Scientist: The target is a cyclophilin TM1367-like domain-containing protein.

Target sequence: MKIRIKFPIGSIEGELNDSDTAKAIYESLPIKARANTWGKEIYFGIPVFKDEENAEAIVNLGDIGYWPPGHALCLFFGPTPVSKGNEIRPASPVNIVGKFNVDLNLLEKVTDGMDITIEKA

Starting nanobody: EVQLVESGGGLVQPGRSLTLSCAASGFTVSTASHGWYRQAPGKQRELVAAIIRSYRDYADSVKGRFTISRDNAKNSIYLQMNSLRPEDTALYYCAAIDYGEELKYYWGQGTQVTVSS

Co-folded model of the target and the binder:
Amino acid sequence: MKIRIKFPIGSIEGELNDSDTAKAIYESLPIKARANTWGKEIYFGIPVFKDEENAEAIVNLGDIGYWPPGHALCLFFGPTPVSKGNEIRPASPVNIVGKFNVDLNLLEKVTDGMDITIEKA
Amino acid sequence: EVQLVESGGGLVQPGRSLTLSCAASGFTVSTASHGWYRQAPGKQRELVAAIIRSYRDYADSVKGRFTISRDNAKNSIYLQMNSLRPEDTALYYCAAIDYGEELKYYWGQGTQVTVSS
């Protein structure tokens, strides 16, 4: 399921997987939100209720995650403040719901409060 | 002021049915996402059912037995619970996410369901 993630400074393409969490997210699109940054992670609240679904404590570069405690979508593009070495570690386990195209030049310019739109591509 | 008020809980025998209701005020149920959660003593709270627009989702333990629905005219969300089992015994909560300018999360106080001989 193809998606587009839009910022005022540019956009990135992503793809949601076949998980139940990913389907729920796709059915909630479009979403408008404001970015939060946490190391090399961008996250924001979404209107989706889901519990853990094969949740991962360590994730990969370009993973899209859903964080159940915060009802949040997460974009991982590098280490977080709780990462050890070069691992990418969320605050607590996240459901992996897809992948996005990592554009570091764009992503590293995203600041707290920046507008985000997520839409079906 | 936003409120979610659950009703319809009670003591029932195994194999029977109950309908839980969640009456909303202060927002319109047709433009929100809704969930039913439950929490049994000594266990973590779990999502039982969710409705997002026309999409419905259920916990594996209740699929085929429970149905979530929305009644826009009564501004209410329902959980139809069929073939009840003792392990369905819990405090059931209604929740909503209203996606206006900022996401707002709302929770009810809960209604008790007890399934026992």
């Amino acid at each position: 399921m193809k998606i587009r993630i839009k910022f005022p400074i540019g956009s990135i393409e992503g793809e949601l997987n076949d998980s139940d969490t990913a389907k729920a997210i796709y059915e909630s699109l479009p979403i408008k939100a404001r970015a939060n940054t946490w190391g090399k992670e961008i996250y924001f609240g979404i209107p989706v209720f889901k519990d853990e679904e094969n949740a991962e404590a360590i994730v990969n570069l370009g993973d899209i995650g859903y964080w159940p405690p915060g009802h949040a979508l997460c974009l991982f593009f590098g280490p977080t403040p709780v990462s050890k070495g070069n691992e990418i570690r969320p605050a607590s386990p996240v459901n992996i719901v897809g992948k996005f195209n990592v554009d570091l030049n764009l992503l590293e310019k995203v600041t707290d409060g920046m507008d985000i739109t997520i839409e079906k591509a | 002021e936003v409120q979610l008020v659950e009703s319809g809980g009670g003591l029932v025998q195994p194999g029977r049915s109950l309908t839980l209701s969640c009456a909303a005020s202060g927002f319109t149920v047709s433009t929100a996402s809704h969930g039913w959660y439950r929490q049994a003593p000594g266990k973590q709270r779990e999502l039982v059912a969710a409705i997002i627009r026309s999409y419905r989702d259920y916990a594996d333990s209740v699929k085929g037995r429970f149905t979530i629905s929305r009644d826009n005219a009564k501004n209410s969300i329902y959980l139809q619970m069929n073939s009840l089992r003792p392990e369905d015994t819990a405090l059931y909560y209604c929740a909503a996410i209203d996606y206006g300018e900022e996401l707002k999360y709302y929770w009810g106080q809960g209604t008790q369901v007890t399934v026992s001989s």

Colleague: All structures and binding effects here are computed rather than measured, so they may be mistaken.

Scientist: What does Y55H+L103T do in the first round?

Colleague: It ranks far worse than the start, which remains the baseline. The binder's Tyr55, in CDR2, lies against target helix residues Lys23, Ala24 and Glu27, while its Leu103, in CDR3, covers target Gly45, Ile46 and Pro47. Both replacements are smaller and more polar, so lost packing is plausible, but the variant has no reliable pose to confirm it.

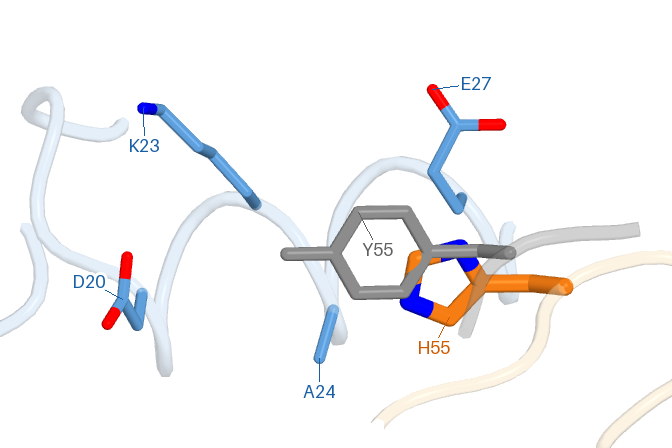
Y55H beside target Lys23, Ala24 and Glu27, with the old side chain gray, the new one orange and target residues blue. Here and below, any dashes link polar atoms that lie close in one sampled model; the text follows the consensus of the predictions, so the two can differ.

Scientist: How about G35R+I97V?

Colleague: The calculation strongly disfavors it and cannot place the binder with confidence. Binder Gly35, in CDR1, just grazes target Phe49, and binder Ile97, in CDR3, rests on that ring and target Pro47. Arginine may crowd the space glycine leaves, while valine offers less nonpolar surface.

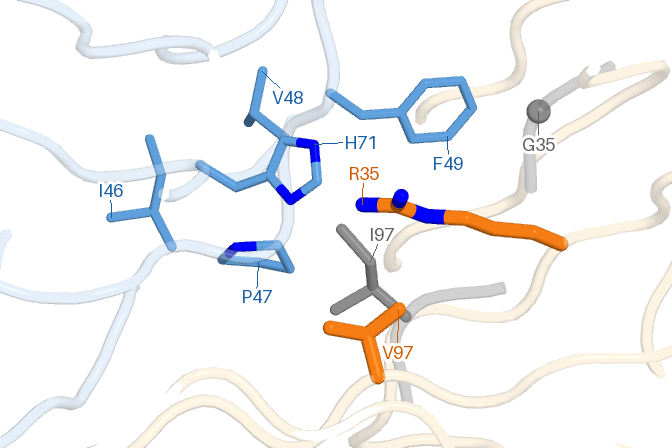
G35R+I97V near target Pro47, Phe49 and His71.

Scientist: And R53K by itself?

Colleague: That is predicted to be neutral, so the baseline stands. Binder Arg53, in CDR2, hydrogen-bonds to the backbone of target Glu27 and Ser28. Lysine reaches the backbone of target Leu29 instead, suggesting that either long, positive donor can serve at this helix end.

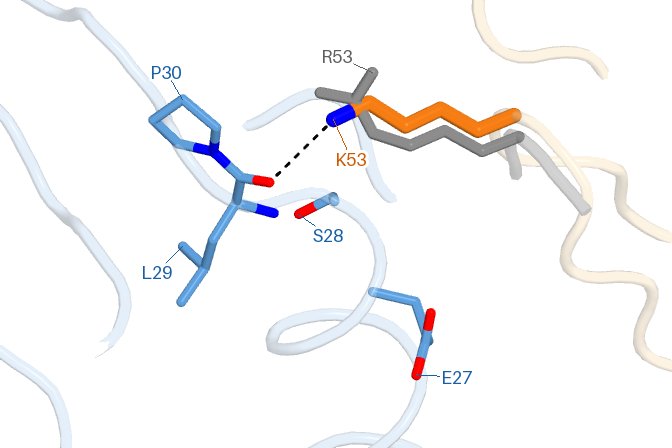
R53K with target Glu27, Ser28, Leu29 and Pro30.

Scientist: What happens with Y55T?

Colleague: It ranks far worse and is dropped. Tyrosine spans target Lys23, Ala24 and Glu27, whereas threonine hardly reaches Glu27. Binder Ile52 also loses target Ala24. A new hydrogen bond from binder Tyr37 to target His71 and less charge repulsion between binder Asp57 and target Asp20 apparently cannot make up for uncovering the helix.

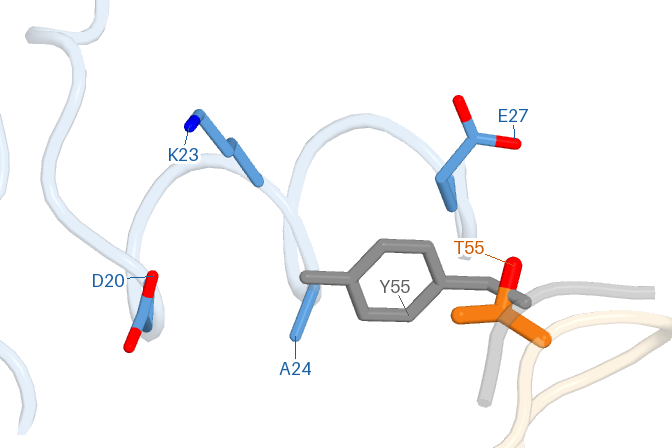
Y55T facing target Asp20, Lys23, Ala24 and Glu27.

Scientist: How does I52V+Y99Q fare?

Colleague: The pair is favored by the calculation and becomes the baseline. In the binder's CDR2, Ile52 touches target Ala24, Ser28 and Val48, while valine keeps only Ser28. In CDR3, Gln99 meets target Pro47 just as tyrosine does, and binder Leu103 loses that proline. These contacts don't explain the gain.

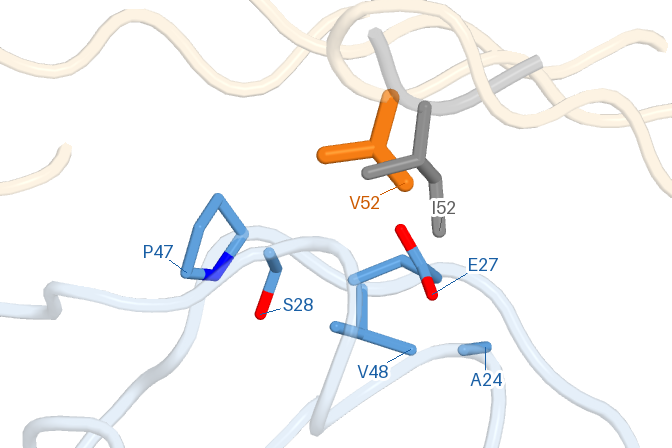
I52V among target Ala24, Ser28 and Val48.

Scientist: From there, what does Y55P+Y105Q give?

Colleague: It is predicted to be strongly deleterious and is set aside, with no dependable pose. The binder gives up two rings, Tyr55 against target Ala24 and Glu27, and CDR3's Tyr105 against target His71. Proline might also distort CDR2, though the two mutations can't be judged separately.

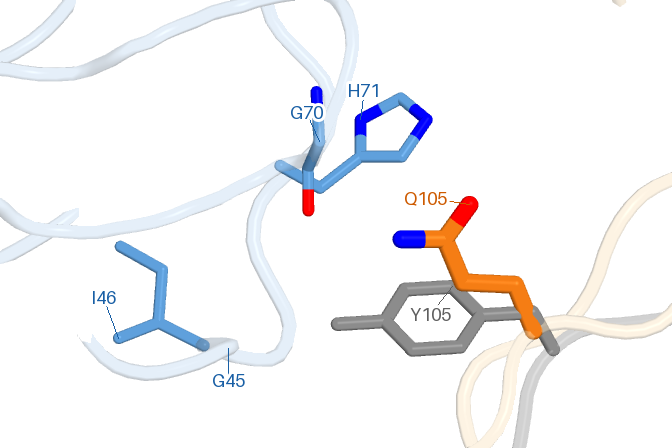
Y105Q near target Gly45, Ile46 and His71.

Scientist: What about S33M+R53V?

Colleague: That ranks far worse, and the baseline is unchanged. Binder Ser33, in CDR1, hydrogen-bonds to the backbone of target Pro47, and binder Arg53 now does so at target Ser28 and Pro30. Neither new side chain can donate such bonds. That is a likely cause, although the variant's placement is uncertain.

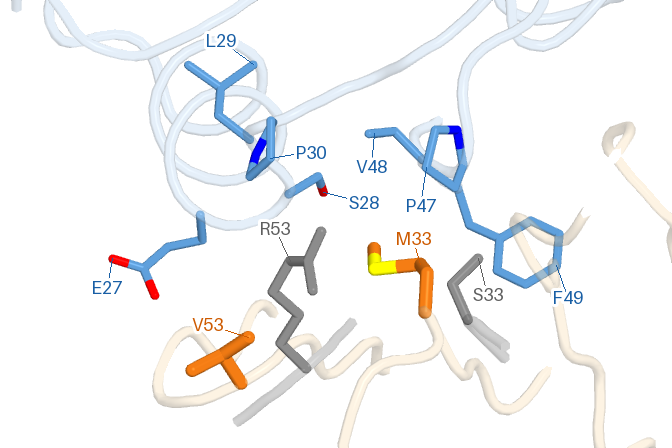
S33M+R53V with target Ser28, Pro30, Pro47 and Phe49.

Scientist: And H34N+Y55L?

Colleague: It ranks about level with the baseline and isn't kept. Binder position 34, in CDR1, only brushes target Phe49 either way. Leucine at 55 retains the packing against target Ala24 and Glu27, and that glutamate gains contacts with binder Val52 and Arg53, plus a hydrogen bond from binder Ser54. A sizeable nonpolar side chain may therefore do the ring's job.

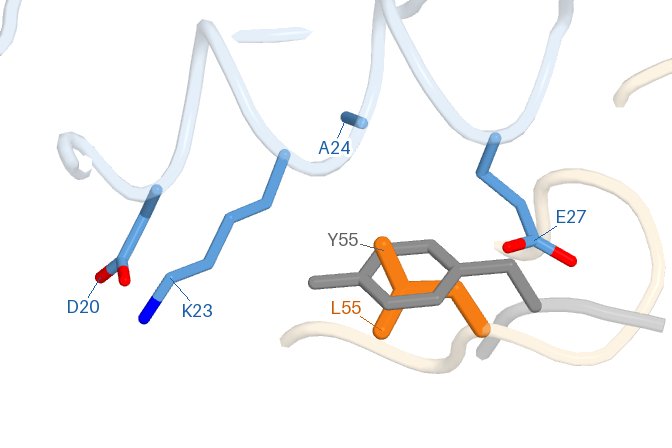
Y55L beside target Lys23, Ala24 and Glu27.

Scientist: Where does R53K+Y105D land?

Colleague: It is disfavored, so neither mutation stays. Binder Lys53 still bonds to the target backbone, at Ser28 and Leu29 rather than Ser28 and Pro30, and binder Asp105 still touches target His71. Since R53K alone is neutral on the starting design, suspicion falls on the aspartate, whose charge may be costly to shield from water.

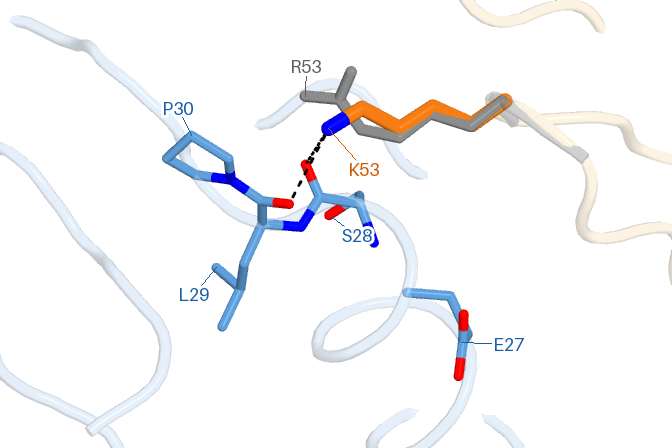
R53K alongside target Ser28, Leu29 and Pro30.

Scientist: What is the effect of R53S+Q99F?

Colleague: The pair ranks worse and is left out. Binder Phe99 keeps glutamine's contact with target Pro47. Binder Ser53, however, loses arginine's backbone hydrogen bonds and scarcely meets target Glu27. Serine can donate a hydrogen bond, but it is probably too short here.

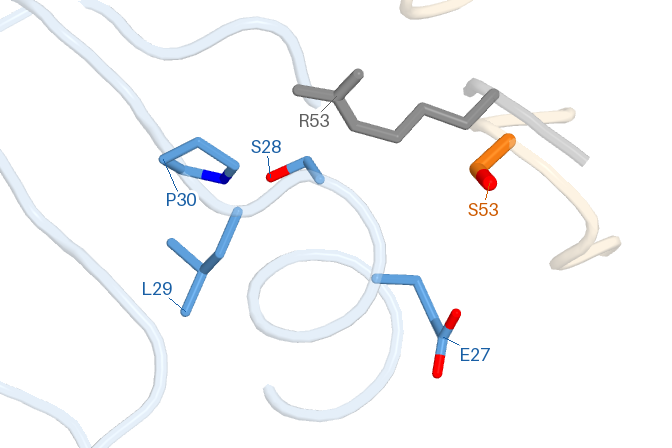
R53S near target Glu27, Ser28 and Pro30.

Scientist: How about Q99Y+E101G?

Colleague: This round is predicted to be beneficial, and both mutations enter the baseline. Binder position 99 returns to tyrosine, still against target Pro47. Position 101, also in CDR3, has no lasting target contact as either residue. Glycine could ease the loop's shape, or the ring could suit proline better, but the contacts don't settle it.

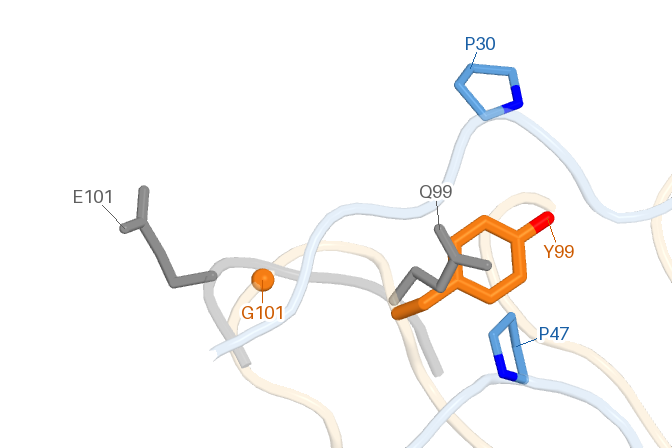
Q99Y+E101G with target Pro30 and Pro47.

Scientist: What comes of H34F+R53K?

Colleague: The ranking hardly moves, so the baseline holds. Binder Phe34, like histidine, only skims target Phe49. Binder Lys53 trades arginine's bonds to the backbone of target Ser28 and Pro30 for bonding at Leu29, again suggesting that lysine is an adequate substitute.

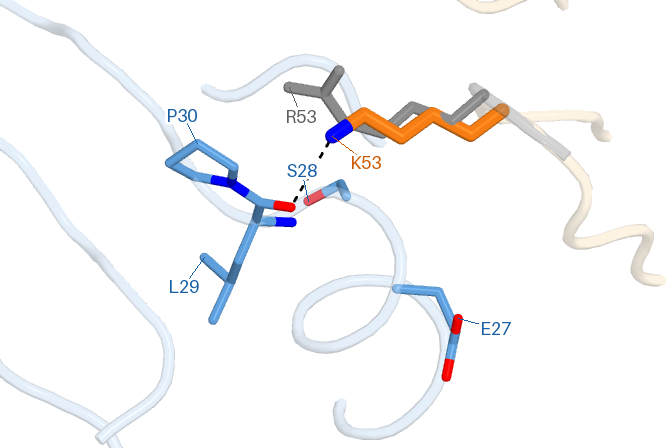
R53K beside target Glu27, Ser28, Leu29 and Pro30.

Scientist: And G35I+A95L?

Colleague: It is heavily disfavored and goes no further, with no trustworthy pose. Binder Gly35 borders target Phe49, and binder Ala95, in CDR3, sits against the same ring. Larger nonpolar side chains might seem good partners for phenylalanine, but here they probably fill the room it needs.

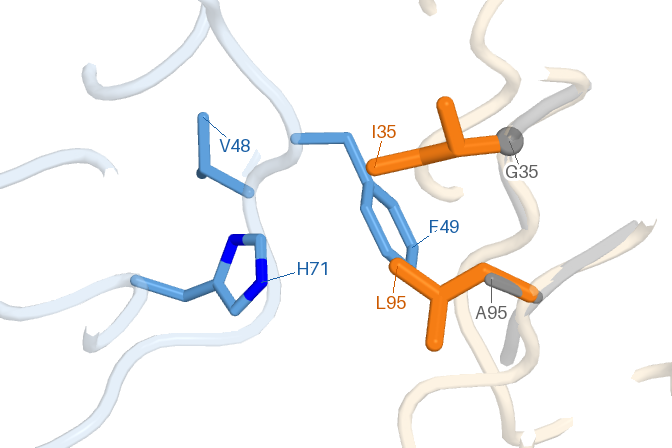
G35I+A95L laid onto the earlier design's pose, with target Val48, Phe49 and His71.

Scientist: What does S33V do alone?

Colleague: It ranks far worse, so serine stays. Binder Ser33 both touches target Pro47 and hydrogen-bonds to its backbone. The variant can't be positioned reliably, but valine lacks the hydroxyl and adds branching, so a lost bond, crowding or both could be responsible.

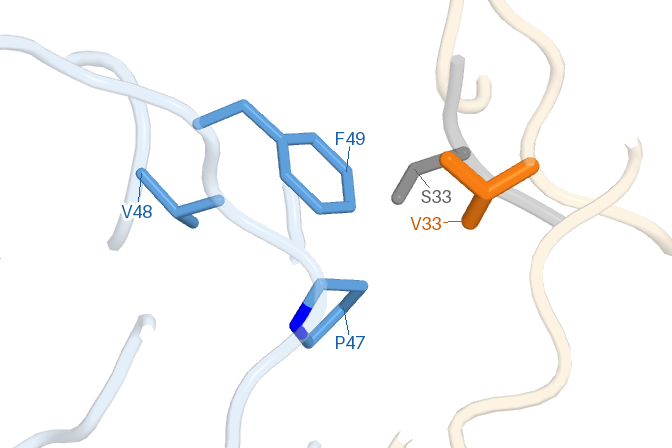
S33V next to target Pro47, Val48 and Phe49.

Scientist: How does Y99R+L103R compare?

Colleague: It is predicted to be deleterious and isn't adopted. Both arginines keep the old packing and add hydrogen bonds to the target backbone, binder Arg99 at Ser28 and binder Arg103 at Lys32 and Gly45. Yet binder Arg53 loses its hold on target Ser28. Arginines may be competing for one site, and new bonds needn't repay the cost of burying charge.

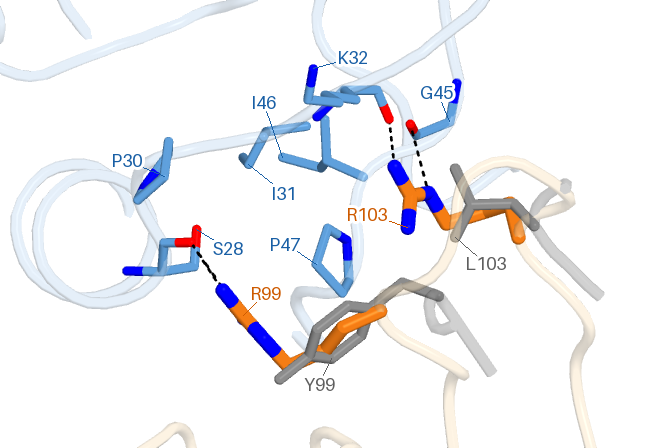
Y99R+L103R with target Ser28, Lys32, Gly45 and Pro47.

Scientist: What about A95Y?

Colleague: The calculation disfavors it by a wide margin, and alanine is retained. Binder Ala95 meets target Phe49 with just a methyl group. No convincing pose emerges with tyrosine, whose ring probably takes the space that the target's ring occupies.

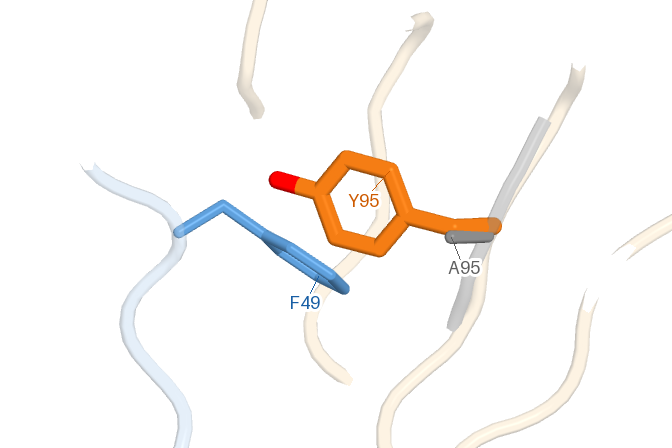
A95Y laid onto the earlier design's pose, with target Phe49.

Scientist: And Y105L?

Colleague: It ranks better and becomes the baseline. Binder Tyr105 lies against target His71, while leucine keeps that contact and also reaches target Phe49. Binder Leu103 meanwhile gains target Ala33 and loses Gly45. Leucine at 105 plausibly completes a nonpolar wall around the phenylalanine.

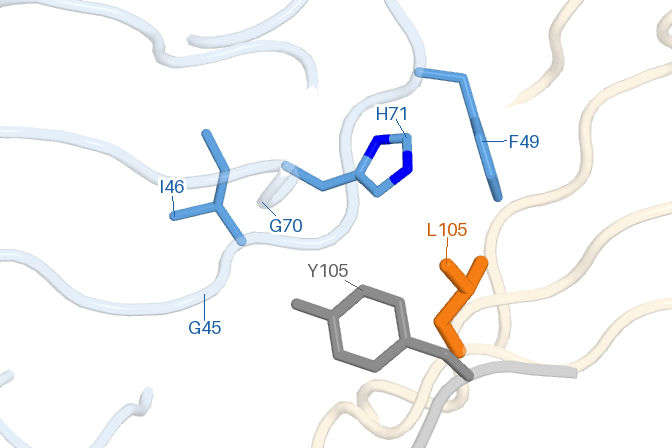
Y105L near target Ile46, Phe49 and His71.

Scientist: Which design is best overall?

Colleague: The one carrying I52V+E101G+Y105L, which ranks far better than the start and has a confidently predicted interface.

Final sequence: EVQLVESGGGLVQPGRSLTLSCAASGFTVSTASHGWYRQAPGKQRELVAAIVRSYRDYADSVKGRFTISRDNAKNSIYLQMNSLRPEDTALYYCAAIDYGGELKLYWGQGTQVTVSS

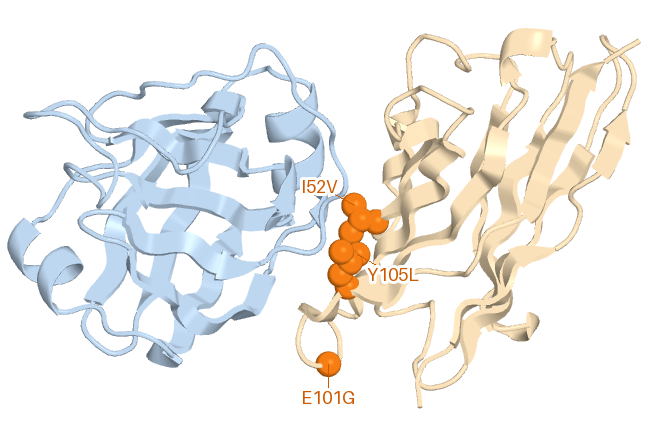
The final complex, with the target pale blue, the binder pale orange and side chains that differ from the start as orange spheres.

Scientist: So what does this target want from a binder?

Colleague: The predictions favor a nonpolar pocket for target Phe49, lined by binder Tyr37, Leu47, Ala95, Ile97 and Leu105, with binder positions 35 and 95 kept small. Beside it, binder Ser33 supplies a compact donor to the backbone of target Pro47, while binder Tyr99 and Leu103 cover the proline.

Along the target helix, they favor a substantial side chain at binder position 55, tyrosine or perhaps leucine, and a long donor at 53, arginine or lysine. Binder Asp57 pairs with target Lys50 in both the starting and final models. Binder Val52 and Gly101 each arrive with another mutation, so their individual value is uncertain.

The changes to avoid, by these predictions, are bulk in the pocket, larger nonpolar residues at binder position 33, short side chains at 53 or 55, and probably added charge at 99, 103 or 105.